Our starting design is a nanobody modelled against a GreA/GreB C-terminal domain-containing protein from Cupriavidus. It sits with its CDR2 and CDR3 loops against the target's strands and a neighbouring loop.

The target sequence is: MRNTVFLTAAEAARLRELAVSTRTAPELRRSLHAVLDRAEIRPAQALPAAVVRLHAPFLCIEVRHREHFHWRIVYPEQADFGRGWLSVLSPAGVALLGTPVGCPVRLPVEGDGQALELLVEEVLPG

The starting nanobody is: QVQLVESGGGLVQAGGSLRLSCAASGRTSEIDIMAWFRQAPGKEREFVAAVNLFGDTEYADSVKGRFTISRDNAKNTVFLQMNSLKPEDTAVYYCAAARAGIRLPNPDDYAYWGQGTQVTVSS

Numbering runs sequentially along each chain, with no antibody scheme. The binder's I33, N52, D56, E58 and L104 gather around target F81, while its F54 lies against target F69, W71, L107, L116 and L118. Binder G101 and I102 make backbone hydrogen bonds with target G82.

All the structures and binding effects here are computed, and none is an experimental measurement. Each candidate is compared with the parent, meaning the best design so far.

We begin with A100E, in CDR3, where the alanine rests on target F69. The modelled interface improves, and this becomes the parent. The glutamate keeps that contact and adds hydrogen bonds to target W71 and the backbone of H70, while binder R99 gains one to the backbone of H68. The longer side chain probably reaches donors that alanine cannot use.

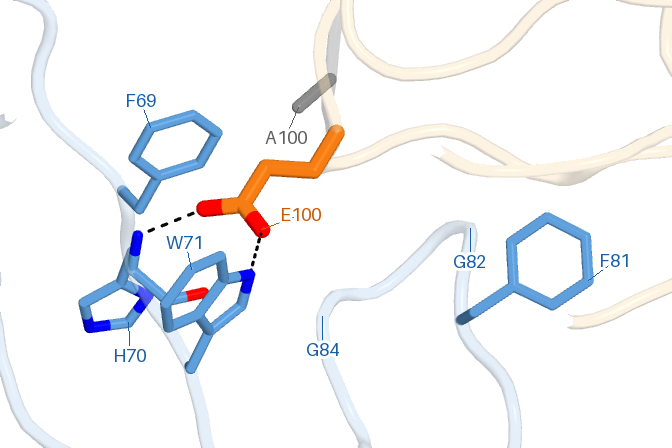
A100E near target F69, H70 and W71, with the old side chain gray, the new one orange and target residues blue. Dashes in these pictures mark polar contacts in a single prediction; some don't hold up in repeat predictions, and the text doesn't count them.

Next is N52V, replacing a CDR2 asparagine that leans on target F81. Predicted binding is much weaker, so the parent stays. No reliable pose emerges; valine branches close to the backbone and may fit poorly here.

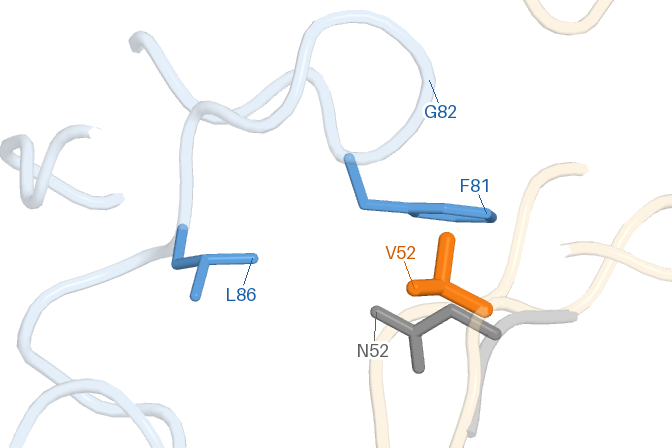
N52V laid onto the parent's pose, near target F81, G82 and L86.

N52G removes that same side chain from beside F81 altogether. The substitution is predicted to be harmless, though with no gain it is not adopted. Glycine only grazes F81, and binder R99 picks up packing against target E67. Apparently the asparagine is dispensable, and valine's problem lies in what it adds.

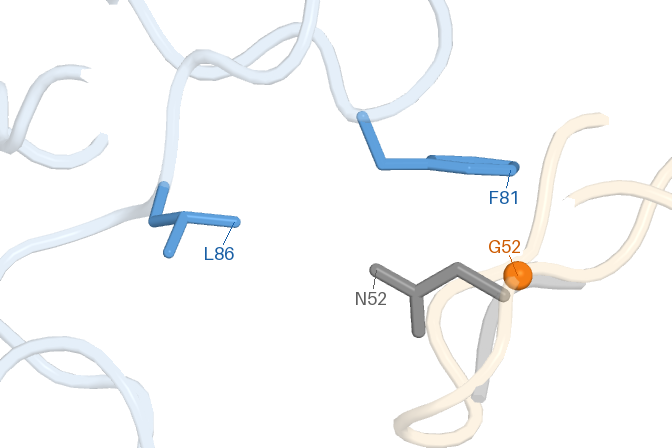
N52G beside target F81 and L86.

Now we pair D56L with G101Y. The CDR2 aspartate touches target F81, and the CDR3 glycine bonds to the backbone of G82. The predicted effect is strongly negative, and we keep neither. The complex cannot be placed with confidence. A tyrosine could crowd the close backbone pairing, but the leucine might equally be responsible.

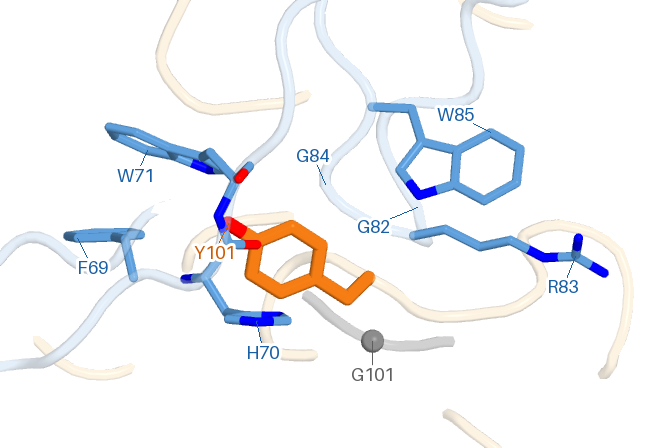
G101Y laid onto the parent's pose, near target H70, G82 and R83.

Another pair, D56E and I102S, alters that aspartate against F81 and the CDR3 isoleucine whose backbone bonds to G82. The modelled interface deteriorates sharply, and the parent stands. Again there is no dependable pose. Lengthening the acid or shrinking the isoleucine could each disturb the fit, and this candidate cannot separate them.

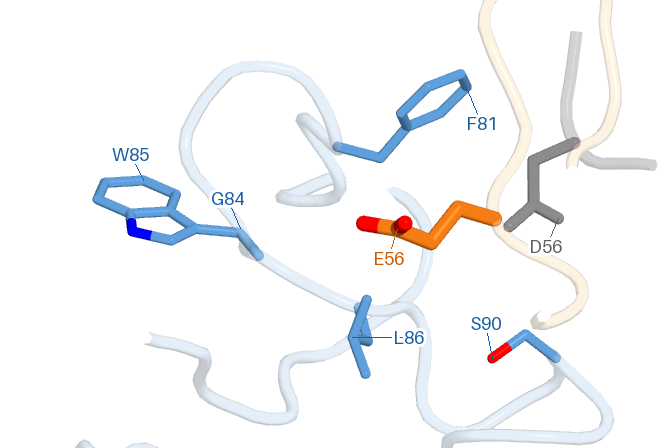
D56E near target F81, L86 and S90.

With E100Q we change the glutamate that touches target F69 and bonds to H70 and W71. Predicted binding is weaker, so glutamate remains. Glutamine keeps the packing but loses both hydrogen bonds, and binder R99 loses its bond to H68. An amide is a weaker acceptor than a carboxylate, which may matter in this arrangement.

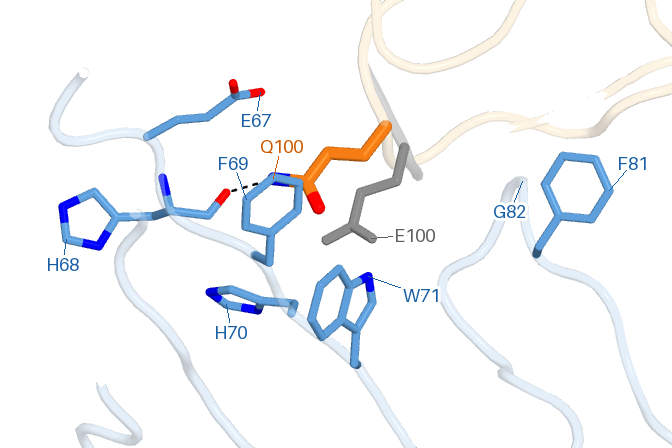
E100Q near target F69, H70 and W71.

The next candidate combines N52D, beside target F81, with L104I in CDR3, where leucine covers F81 and G82. Together they are predicted to be very harmful, and are dropped. With no trustworthy pose, we can only suspect the new charge next to an aromatic ring, the shifted branch point, or both.

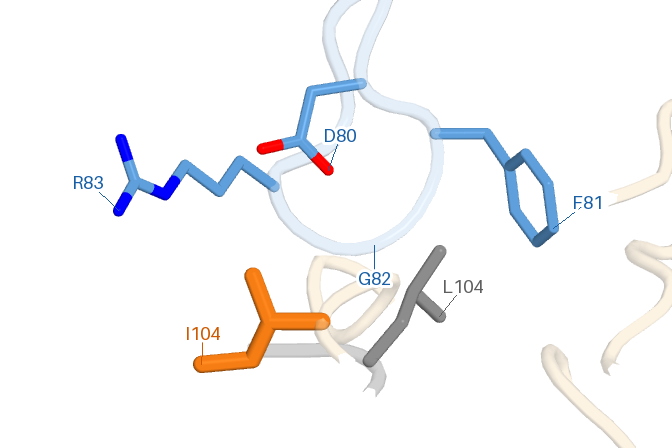
L104I laid onto the parent's pose, near target F81 and G82.

Staying in CDR3, we take R99D with G101N. The arginine forms a salt bridge with target E67 and bonds to the backbone of H68; the glycine pairs with G82. The predicted effect is negative, leaving the parent unchanged. Asparagine preserves the G82 bond, but aspartate now faces E67 with a like charge, and binder E100 loses its bond to W71. Charge reversal is the likelier cause, although it is not tested alone.

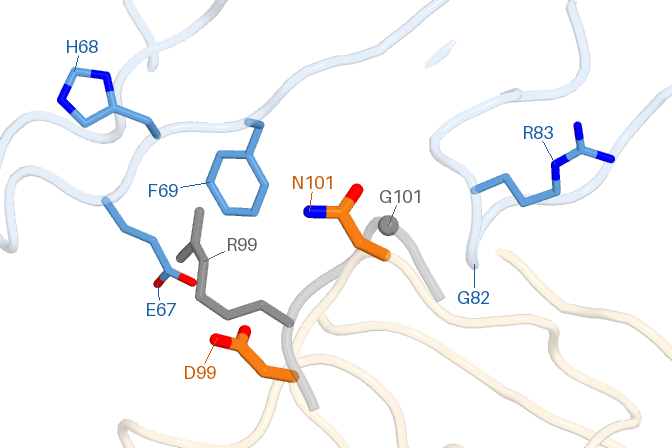
R99D and G101N near target E67, H68 and G82.

I102T changes only the isoleucine whose backbone pairs with target G82. Predicted binding is far weaker, and we retain isoleucine. Threonine scarcely reaches G82, and binder A50 loses contact with F81. Since the lost bond belongs to the backbone, the side chain presumably acts indirectly, perhaps by holding CDR3 in shape.

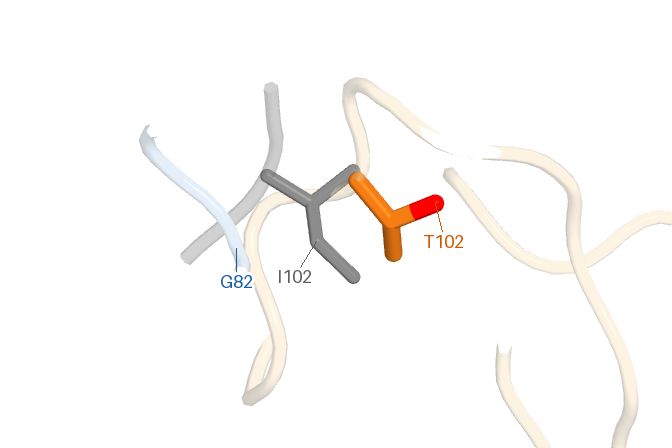
I102T beside target G82.

I102H puts a ring at that same G82-bonded position. Here the modelled interface deteriorates badly, and the candidate is set aside, with no convincing pose to inspect. Threonine and histidine differ in size but are both more polar than isoleucine, suggesting a need for nonpolar character or for isoleucine's particular shape.

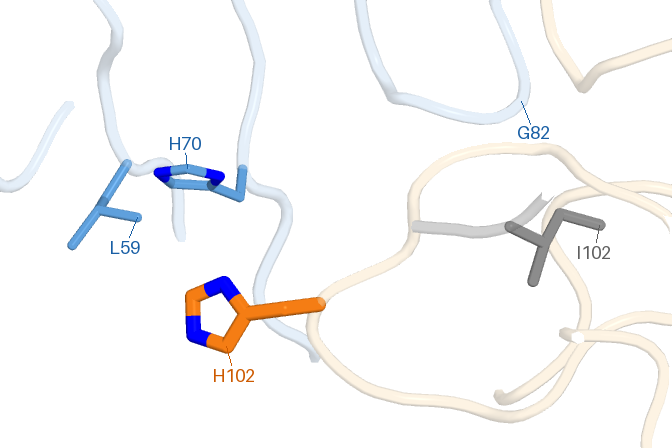
I102H laid onto the parent's pose, near target H70 and G82.

Back in CDR2, A50F replaces an alanine that touches target F81. This is predicted to be highly harmful, so alanine stays. The model finds no secure placement, plausibly because a second ring has no room where so many binder residues surround F81.

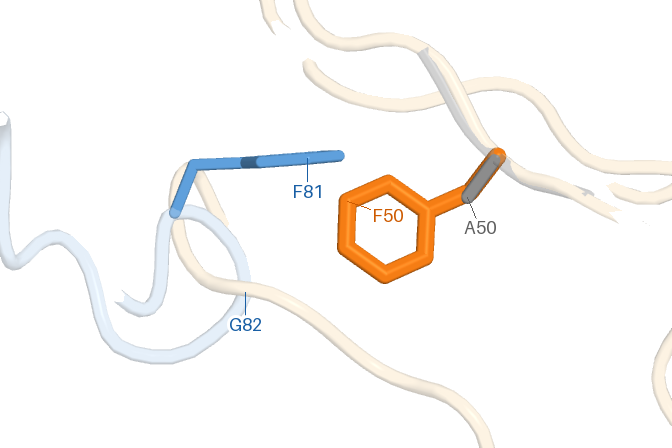
A50F laid onto the parent's pose, near target F81 and G82.

We turn to CDR1 with E30S and D32N. The glutamate just brushes target E67, and the aspartate lies on F69. The modelled interface improves, giving us a new parent. Both replacements keep those contacts, and binder R27 gains a salt bridge with E67. Removing negative charge near this target acid may let the arginine engage, though we cannot divide the credit.

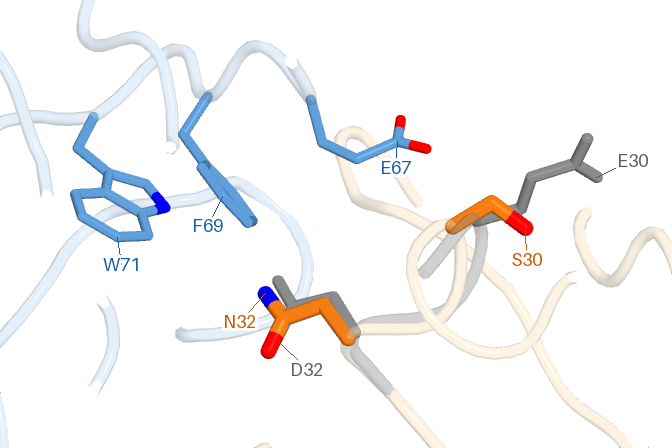
E30S and D32N near target E67, F69 and W71.

Then N32D restores the aspartate at the position touching F69, alongside E58K, which reverses the charge of a CDR2 residue against F81. Predicted binding is stronger, and both are carried forward. D32 now bonds to target W71, while binder E100 gives up its own bond there. K58 still packs on F81. Binder S29 and L53 gain contacts with E67 and F69, respectively, although F54 leaves V109 and binder D72 sits near the like-charged D112. Lysine may suit this acid-rich surface, but no new salt bridge shows it, and neither substitution is isolated.

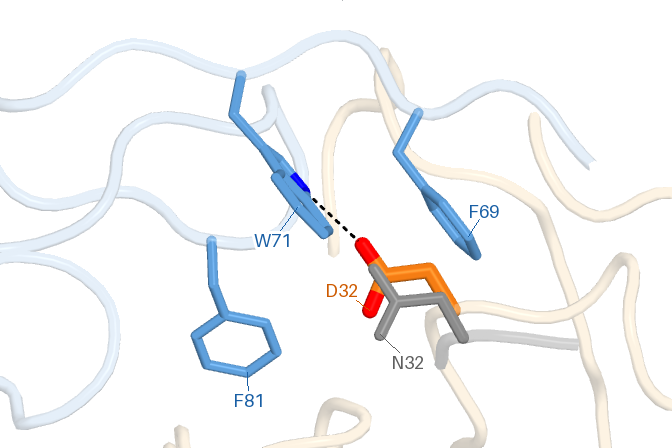
N32D near target F69, W71 and F81.

F54I replaces the CDR2 ring nestled among target W71, A92, L107 and L116. The predicted effect is strongly negative, so phenylalanine is retained. Isoleucine touches only L86 and A92. Binder L53 gains L116, but both it and framework N73 lose backbone bonds to target E110, and N73 leaves V109. The large ring probably fills this hydrophobic pocket and steadies the pairing next door.

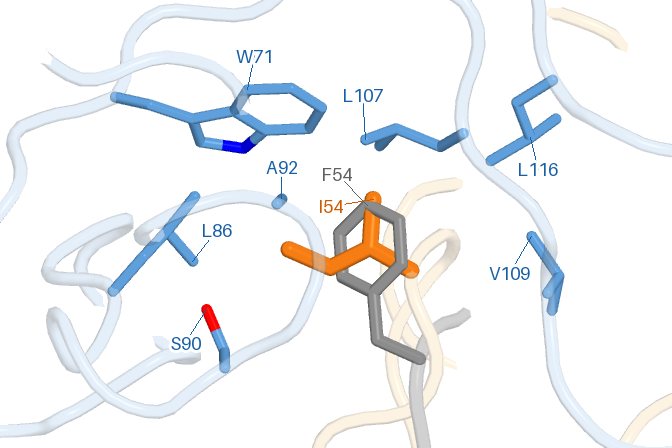
F54I among target W71, L86, A92, L107 and L116.

We revisit E100Q in the current parent, where glutamate packs on target F69, H70 and G84 and bonds to the H70 backbone. This time it is predicted to be harmless, with no advantage that would displace the parent. Glutamine keeps F69 and H70, including the hydrogen bond, although the G84 contact, binder D32's bond to W71 and I102's bond to R83 disappear. Keeping the H70 bond may explain why the same substitution is now tolerated.

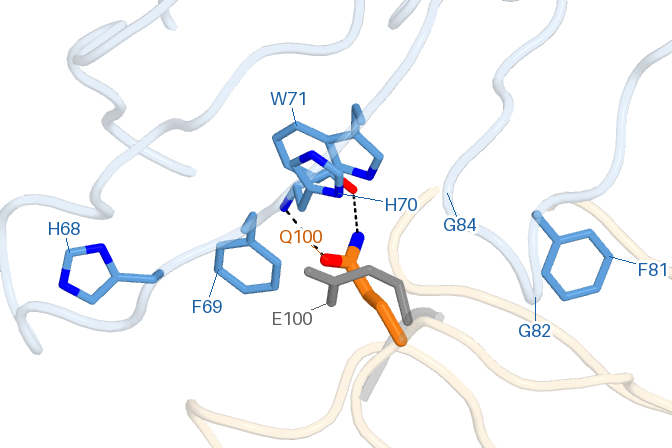
E100Q near target F69, H70 and G84.

The best design overall therefore carries E30S, E58K and A100E. Its modelled interface is confident, and its predicted binding is much stronger than at the start.

Its sequence is: QVQLVESGGGLVQAGGSLRLSCAASGRTSSIDIMAWFRQAPGKEREFVAAVNLFGDTKYADSVKGRFTISRDNAKNTVFLQMNSLKPEDTAVYYCAAAREGIRLPNPDDYAYWGQGTQVTVSS

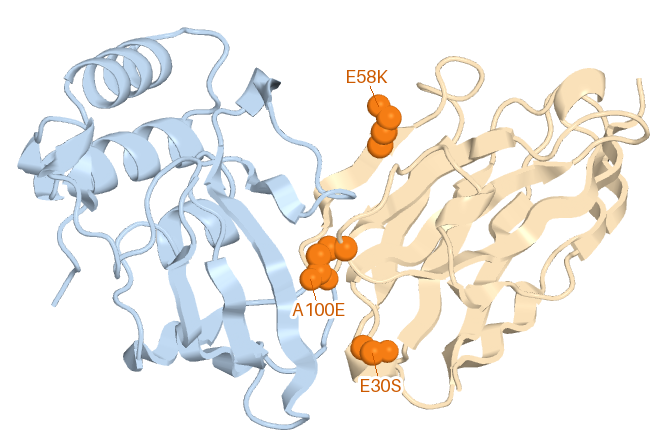
The final complex, with the target pale blue, the binder pale orange and side chains that differ from the start as orange spheres.

So what does this target want? The predictions favor a large aromatic residue at binder position 54 for the pocket around target W71 and L107. They favor isoleucine at 102, supporting the backbone pairing with target G82, and a hydrogen-bond acceptor at 100 for the H70 backbone, with glutamate the more dependable choice. Around target F81, they favor a small residue at 50 and asparagine or glycine at 52. Near target E67, binder R27 and R99 supply positive charge, and nearby acids seem best limited, though D32 finds a partner in W71. Binder D56, G101 and L104 are prudent to keep, with the caveat that they were only changed in pairs. What the predictions discourage is bulk at 50, valine at 52, a smaller aliphatic residue at 54 and polar replacements at 102.